Minibinder against Porphyromonas nitroreductase: what each mutation did at the interface

The target is a nitroreductase from Porphyromonas, a member of a family of enzymes that reduce nitro compounds; the sequence below may be only one domain of it. All the structures here, and every statement about better or worse binding, came out of computation and not out of an experiment.

Target sequence: MNLQDFMNLVTSRQSDRKFDSERAIDRSVLLKIIEAARLAPSATNSQPWSFILVTDAETRQKVASRCGTTLVPINHFARQAPAQIVVVEERSNWTSRIGNKLQGERFSDYDLGITTAHIVLAAEAAGLGSCILGLFREKKLRQELGIPDSKRIALVILLGYSKDPKRLKKRKPIDSILHIDKW

Starting binder, 73 residues: DEEEAALRELADFLGLKNEREALAWARYMAERDSQAVSEEEKASFQELAKYDLPGDDDELDVERAARYPTSFD

Predicted starting complex, target first:
Amino acid sequence: MNLQDFMNLVTSRQSDRKFDSERAIDRSVLLKIIEAARLAPSATNSQPWSFILVTDAETRQKVASRCGTTLVPINHFARQAPAQIVVVEERSNWTSRIGNKLQGERFSDYDLGITTAHIVLAAEAAGLGSCILGLFREKKLRQELGIPDSKRIALVILLGYSKDPKRLKKRKPIDSILHIDKW
Amino acid sequence: DEEEAALRELADFLGLKNEREALAWARYMAERDSQAVSEEEKASFQELAKYDLPGDDDELDVERAARYPTSFD
Repeated sequence: MNLQDFMNLVTSRQSDRKFDSERAIDRSVLLKIIEAARLAPSATNSQPWSFILVTDAETRQKVASRCGTTLVPINHFARQAPAQIVVVEERSNWTSRIGNKLQGERFSDYDLGITTAHIVLAAEAAGLGSCILGLFREKKLRQELGIPDSKRIALVILLGYSKDPKRLKKRKPIDSILHIDKW
Repeated sequence: DEEEAALRELADFLGLKNEREALAWARYMAERDSQAVSEEEKASFQELAKYDLPGDDDELDVERAARYPTSFD
């Protein structure tokens, strides 16, 4: 894969909010996406992540219900995705014990964002759509998935074959965000 | 009523103080680029944005609202 192929991938990847609920994803593809996540860099190689791959129909509906609301249709499209990856933060006891929580949390958030970017780019390379959900009823979701109270759910990533037409992305002009050698 | 119940649910889900904050959030989201939410969500936020709660409008901290997106884009 050359740089132009990678630029095509980044250009085509979008947040998909409509999925084919009838088209299952091959397990081998899902495991390759998790492998891409596992290979992400992290501060001091701490790898502060765990992943729950959810494909079971009943479990998927429970997870989706915790990611949205009933009267307002927040994240209702989540029910369409045949697979979900729940990104769980593995926090270091060292960070908790020394009370340097604010600094440690910042690096973990960088690491979790990087591994998430690997997931959604790998999904696009596999011909899958994706969407990152940033808000959910975390306590109830931990209970549904058996996640200990000591851990944090960082993000929920939806995966499925997309029914959401590709959009031209809106981004700030490059010269408004790029500075060379100084501000 | 239905709009007020929806705003209470929204406030609870987002961790906001009350229905006024939820209304301010919905108005903020209704004005965002349509690519940032689903069509169904946008329509719902646009309908909620029309609702008028009695009393002074509380101003939502825009920075706080921007930290808690329902999904990424």

The site on the target combined a greasy patch with a lot of positive charge. Leu71, Val72, Pro73 and Ile74 formed a mostly nonpolar loop, with Cys67 and Leu135 close by. Arg17, Arg137 and the stretch from Arg167 to Arg171 supplied the charge. The binder met this with helix 1, helix 3 and a C-terminal tail, plus a few residues from helix 2 and the loop after it. The starting binder was the first working design, and each mutant was compared with whichever design held that place at the time.

The first mutant combined Phe13 to Val, Ser44 to Leu and Ser71 to Ala. Phe13, on helix 1, was packed among target residues Cys67, Gly68, Thr69, Ile74, Leu135, Phe136 and Arg137. Ser44, on helix 3, sat against Pro73, and Ser71, in the tail, hydrogen-bonded to Arg17 and touched Leu133. With the three mutations introduced, the predicted affinity of the binder for the target fell sharply, and the working design stayed as it was. The model gave no dependable bound pose, so the new contacts can't be read. One likely factor is that Val is smaller than Phe and fills less of that pocket, though the three changes can't be separated.

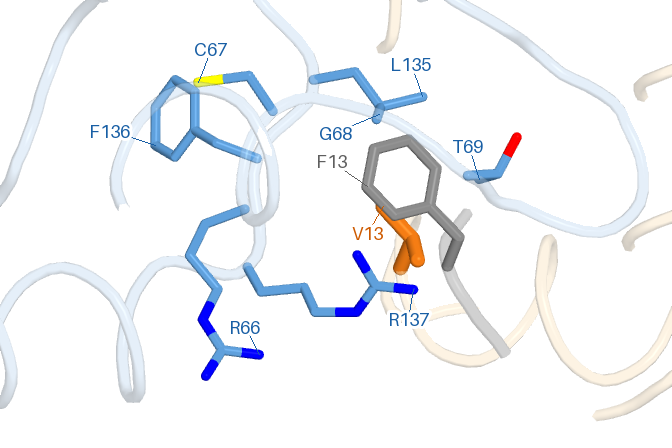
Phe13 to Val on the binder, old side chain in gray and new one in orange, with target residues including Cys67, Leu135 and Phe136 in blue. Each close-up shows one of several predicted models, with close polar atoms joined by dashes; the text counts only contacts that most of the models share.

The next mutant carried Phe13 to Asn, Glu41 to Ile and Phe45 to Trp. Phe13 had the same broad set of neighbors as before. Glu41, on helix 3, lay against Ile74 and its side chain hydrogen-bonded to the backbone of Asn75, while Phe45, one turn along, packed against Val72 and Ile74. In silico, the triple mutant's affinity declined steeply relative to the working design, which was kept. Again the placement was too uncertain to interpret. A polar Asn in a largely nonpolar pocket probably hurt, but the other two mutations may have contributed.

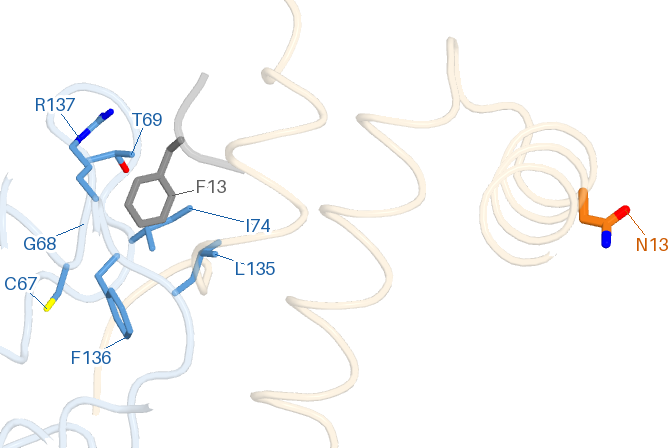
Phe13 to Asn, laid onto the earlier design's pose, with target residues including Cys67, Ile74 and Leu135.

Then came Phe45 to Tyr, Phe72 to His and Asp73 to Glu. Phe72, in the tail, packed on Ile132, Gly134 and Leu155, and its backbone hydrogen-bonded to Ser15, Arg17 and Ile132. Asp73 made a salt bridge with Arg17. The model suggested that this combination left affinity for the target lower than before, so it was dropped. His72 kept the backbone hydrogen bonds but packed only on Ile132, Tyr45 kept Val72 and lost Ile74, and Glu73 reached both Arg17 and Arg167. The extra salt bridge evidently didn't make up for the rest, perhaps because His is more polar than Phe and suits a greasy surface less well.

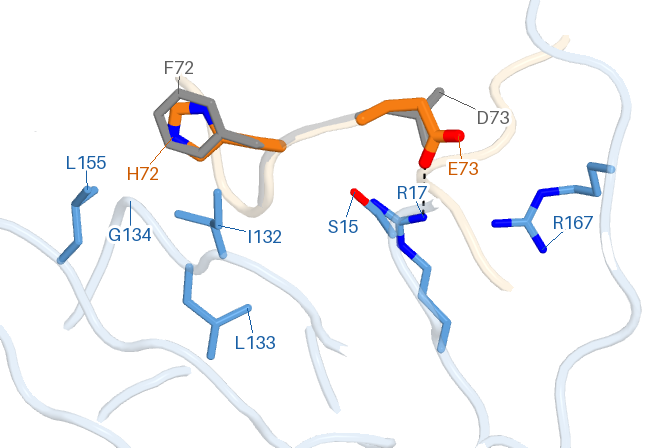
Phe72 to His and Asp73 to Glu, with target residues including Arg17, Ile132, Leu155 and Arg167.

Another mutant joined Glu9 to Asp, Glu41 to Met and Leu48 to Gly. Glu9, on helix 1, packed along Thr69, Thr70 and Leu71, and its side chain hydrogen-bonded to the backbone of Thr70, Leu71 and Val72. Glu41 had its contacts with Ile74 and Asn75, and Leu48 only grazed Val72. With these mutations in place, the predicted affinity fell a long way, and the working design didn't change. No trustworthy pose emerged. Asp has the same charge as Glu but is shorter, which may have cost it the reach to that loop; the result doesn't isolate it.

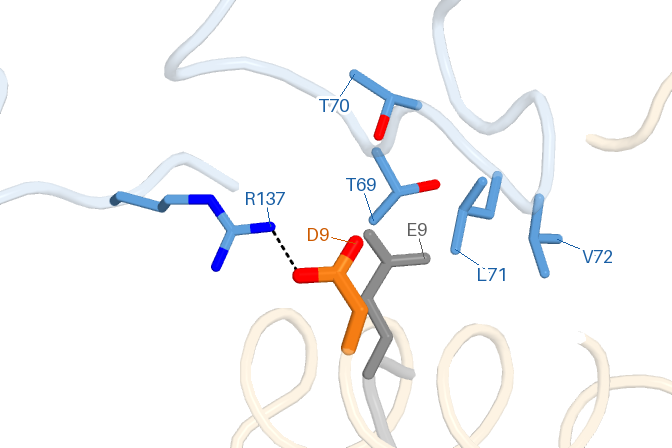
Glu9 to Asp, with target residues Thr69, Thr70, Leu71, Val72 and Arg137.

Glu9 was changed again, this time to Arg, alongside Leu10 to Met and Phe45 to Tyr. Leu10 packed on Ile74, and Phe45 on Val72 and Ile74. In silico, this mutant's affinity was far below that of the working design, which stood. The model couldn't settle the complex, so contacts are no guide. Arg reverses the charge of Glu at a site already rich in Arg and Lys, a plausible part of the problem.

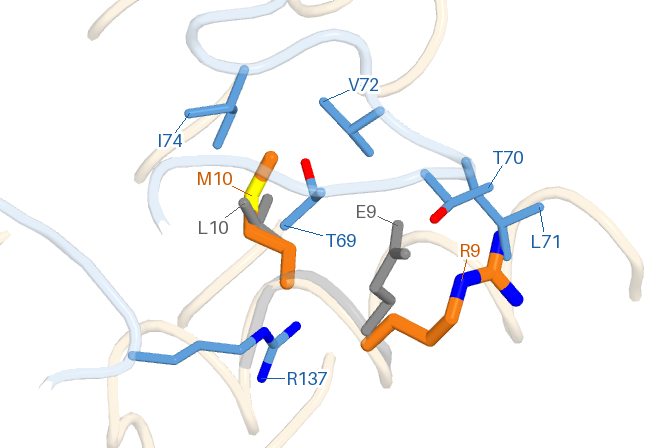
Glu9 to Arg and Leu10 to Met, laid onto the earlier design's pose, with target residues including Thr70, Leu71 and Ile74.

Next was a single mutation, Thr70 to Leu, in the tail. Thr70 packed on Ile74, and its backbone hydrogen-bonded to Asn75 and Gly134. The model suggested that Thr70 to Leu left affinity about where it was, and the mutation wasn't carried forward. Leu70 still packed on Ile74 and kept the backbone pairing with Gly134, but the hydrogen bond to Asn75 went, as did Trp25's contact with Ile74. A greasier side chain next to Ile74 may have offset those losses.

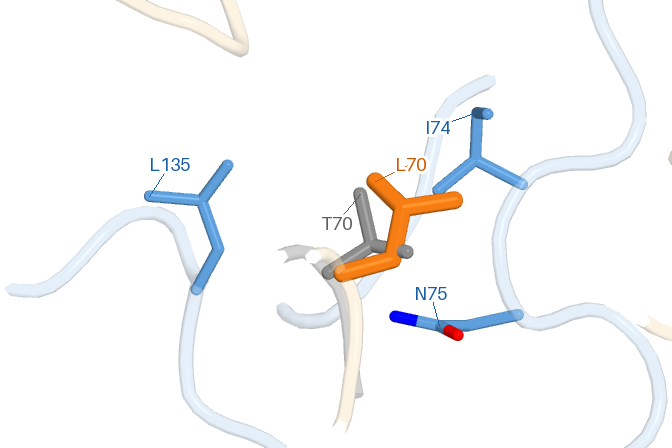
Thr70 to Leu, with target residues Ile74, Asn75 and Leu135.

Ser71 to Thr was also tried alone. Ser71 hydrogen-bonded to Arg17 and touched Leu133. With the mutation introduced, the predicted affinity held roughly steady, and the working design remained. Thr71 kept the hydrogen bond to Arg17 and packed on Cys131 instead of Leu133. Asp73 gained a hydrogen bond to Ser15, while the backbones of Thr70 and Phe72 lost theirs to Asn75 and Arg17. Thr keeps the hydroxyl of Ser, which probably explains the tolerance.

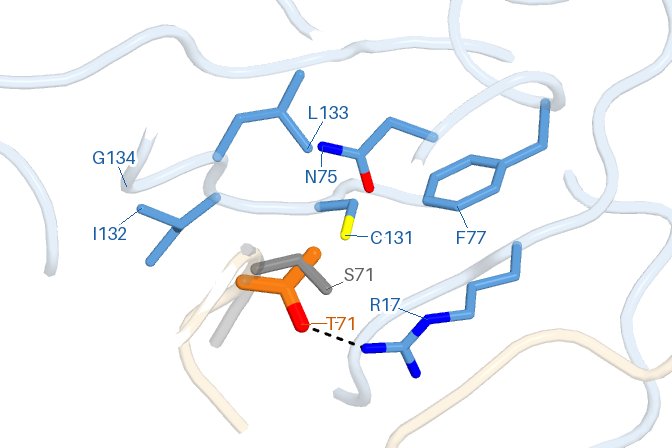
Ser71 to Thr, with target residues including Arg17, Cys131 and Leu133.

The following mutant had Phe13 to Tyr, Leu48 to Ile and Phe72 to Trp. Phe13 and Phe72 both filled nonpolar parts of the site, as described above, and Leu48 only brushed Val72. In silico, the affinity dropped heavily relative to the working design, which was retained. The predicted placement was unreliable. Tyr keeps the ring of Phe but adds a polar hydroxyl, which may not suit the Phe13 pocket, although the larger Trp72 could equally be to blame.

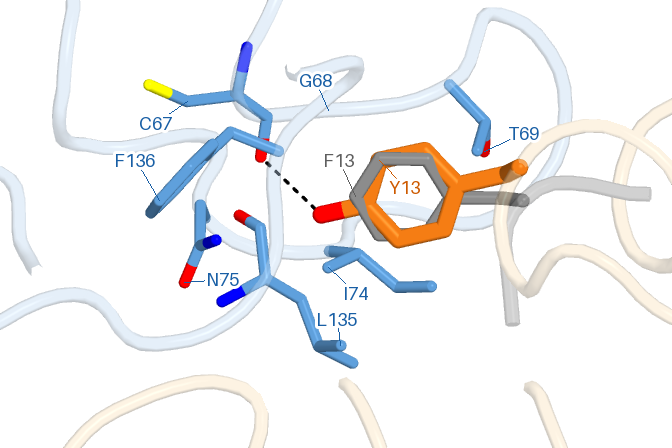
Phe13 to Tyr, with target residues including Cys67, Ile74, Leu135 and Phe136.

Glu40 to Phe was a single change on helix 3, where Glu40 packed on Pro73. The model suggested that it left affinity much as it had been, so the working design stayed put. Phe40 packed on Pro73 and also His76, and Gln35, Ser38 and Glu41 picked up contacts nearby, while Glu9 lost its hydrogen bond to the backbone of Val72. The added aromatic contact was probably balanced by that loss.

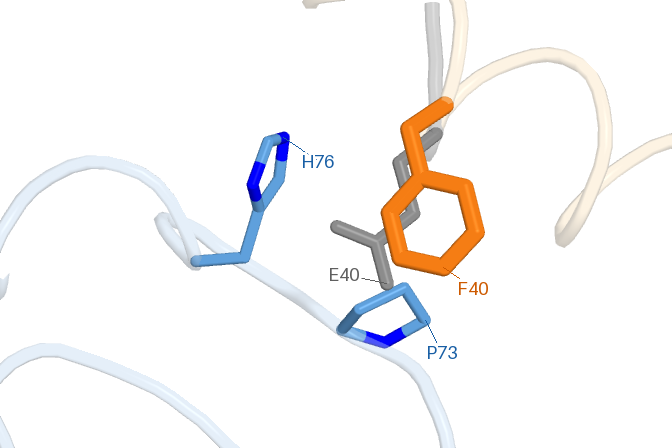
Glu40 to Phe, with target residues Pro73 and His76.

Trp25 to Tyr, Ala36 to Ile and Phe45 to Val were made together. Trp25, on helix 2, packed on Ile74; Ala36's backbone hydrogen-bonded to Arg17; Phe45 covered Val72 and Ile74. With all three introduced, the predicted affinity fell, and the starting binder was still the working design. Tyr25 made no steady contact with the target and Val45 only skimmed Val72, whereas Ile36 kept its backbone hydrogen bond. Less nonpolar cover over Ile74 is the likely reason, without saying which mutation mattered most.

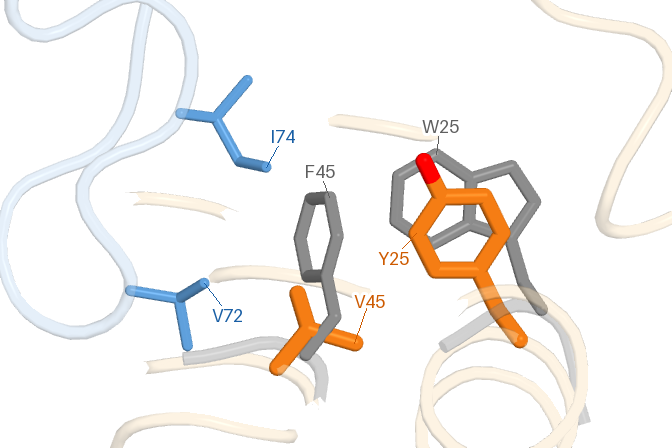
Trp25 to Tyr and Phe45 to Val, with target residues Val72 and Ile74.

Thr70 to Leu and Ser71 to Thr then came back together, joined by Ala6 to Gln. Ala6, on helix 1, had barely reached Leu71 and Val72. In silico, the affinity of this mutant improved over the working design, and all three mutations were carried forward. Gln6 packed on Leu71 and Val72, Leu70 and Thr71 behaved as they had alone, and Asp73 gained hydrogen bonds to Ser15 and, through its backbone, Arg171. Since the two tail mutations were each about neutral alone, the longer Gln6 may have helped, but it was never tested by itself.

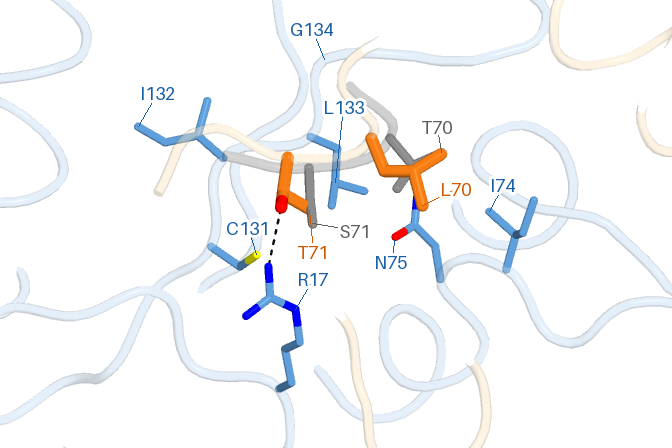
Thr70 to Leu and Ser71 to Thr, with target residues including Arg17, Ile74, Cys131 and Gly134.

On that new background, Ala24 was changed to Gly. Ala24 sat on helix 2 and had no steady contact with the target. The model suggested that Ala24 to Gly left affinity higher than before, and it became part of the working design. Gly24 didn't touch the target either. Thr71 gained packing on Ile132 and Gln35 lost its contact with Lys170, which doesn't explain the gain.

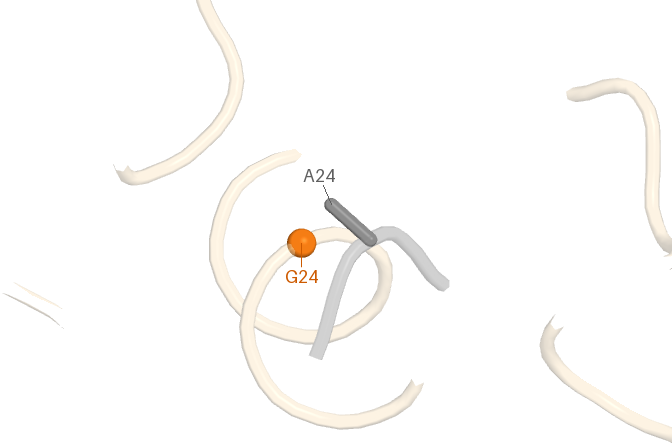
Ala24 to Gly, with no target residue close enough to be drawn.

Leu10 to Ile, Ala36 to Ser and Val37 to Leu followed as a set. Leu10 now packed on both Val72 and Ile74, Ala36 used its backbone to hydrogen-bond to Arg17, and Val37 just grazed Arg17. With the set introduced, the predicted affinity rose, and all three were kept. Yet Ile10 packed only on Val72, Ser36 and Leu37 did what their predecessors had done, and Gln6 and Thr71 each lost a contact. The contacts leave this improvement unexplained.

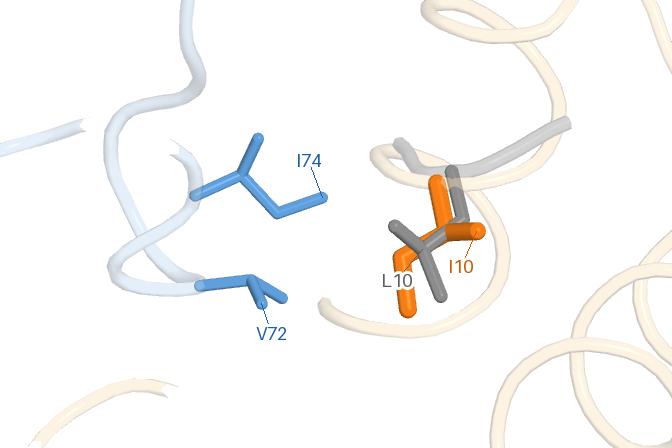
Leu10 to Ile, with target residues Val72 and Ile74.

Residue 37 was then changed alone, from Leu to Phe. Leu37 had only a marginal contact with Arg17. In silico, the mutant's affinity declined relative to the working design, so Leu37 stayed. Phe37 touched Arg17 just as lightly, but the salt bridge between the binder's Asp12 and the target's Arg137 disappeared. Losing that charge pairing may account for the drop, though how residue 37 would affect it isn't clear.

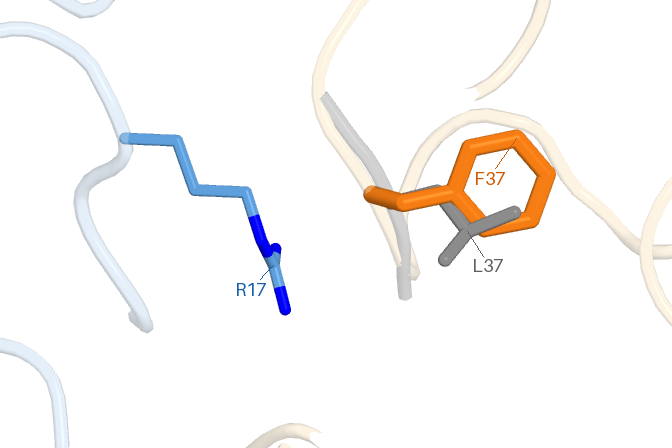
Leu37 to Phe, with target residue Arg17.

Lys17 to Pro, Met29 to Gln and Ala30 to Val all fell at positions with no steady target contact, the first in a loop and the others on helix 2. The model suggested that together they left affinity lower than before, and none was kept. The three new residues still made no steady contact, and Ser38 and Phe45 even gained packing, on Phe77 and Val72. The interface doesn't account for the decline.

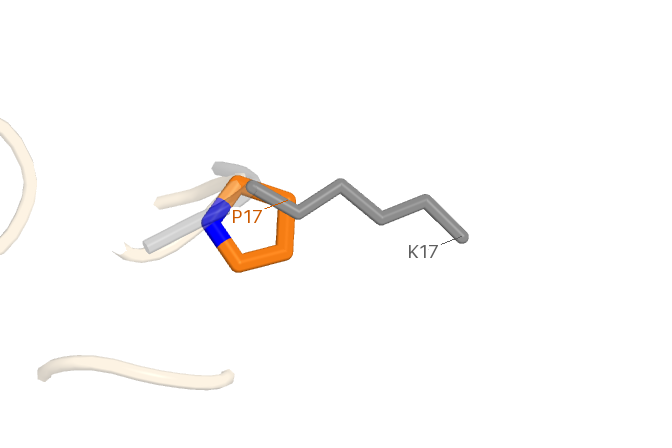
Lys17 to Pro, with no target residue close enough to be drawn.

Gln6 to Tyr, Asp12 to Glu and Phe45 to Trp were also combined. Gln6 packed on Val72, Asp12 held its salt bridge with Arg137, and Phe45 packed on Ile74. With these introduced, the predicted affinity fell drastically, and the working design was unchanged. Tyr6 and Trp45 both packed on more of the loop than before, but Glu12 made no steady contact, and Gln35 lost its backbone hydrogen bond to Arg17. The missing charge pairing with Arg137 is one plausible cause among several.

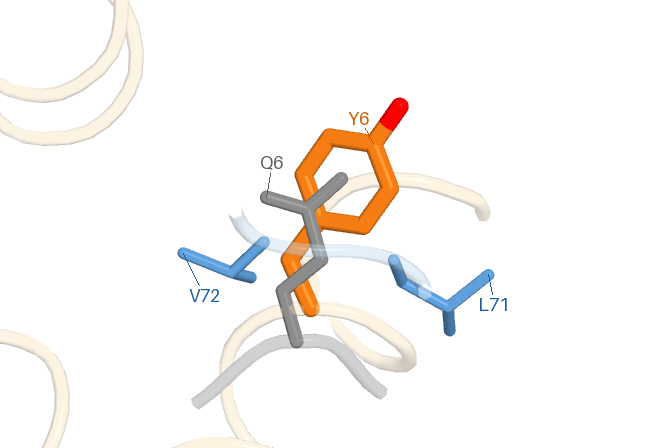
Gln6 to Tyr, with target residues Leu71 and Val72.

That left the design with Gln6, Ile10, Gly24, Ser36, Leu37, Leu70 and Thr71 as the overall best, with a predicted affinity far above that of the starting binder.

Best design: DEEEAQLREIADFLGLKNEREALGWARYMAERDSQSLSEEEKASFQELAKYDLPGDDDELDVERAARYPLTFD

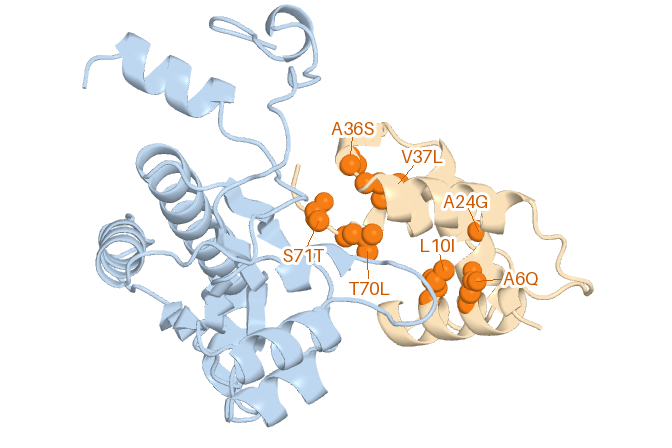
The whole complex, target in pale blue and binder in pale orange, with the side chains that differ from the starting binder as orange spheres.

So what does this target want from a binder? The predictions favored keeping Phe at 13, where Val, Asn and Tyr all came with large losses, and Phe at 72, where His and Trp did no better; both spots appear to want a nonpolar aromatic. They also favored Glu at 9, with its length and negative charge facing the 69 to 72 loop, and Glu at 41, since mutants with Ile or Met there fared badly. Phe45 looked worth keeping too. All of those substitutions were tested in company, so the case for each residue is suggestive, not proven. In the tail, Leu70 and a hydroxyl residue at 71 were well tolerated, and acids at 12 and 73 suited the target's arginines. The things to avoid were polar or undersized replacements in the greasy pockets, positive charge at 9, and Phe at 37, the one loss seen with a single mutation. Ala24 to Gly was a reminder that a residue away from the interface can matter in the model for reasons the contacts don't show.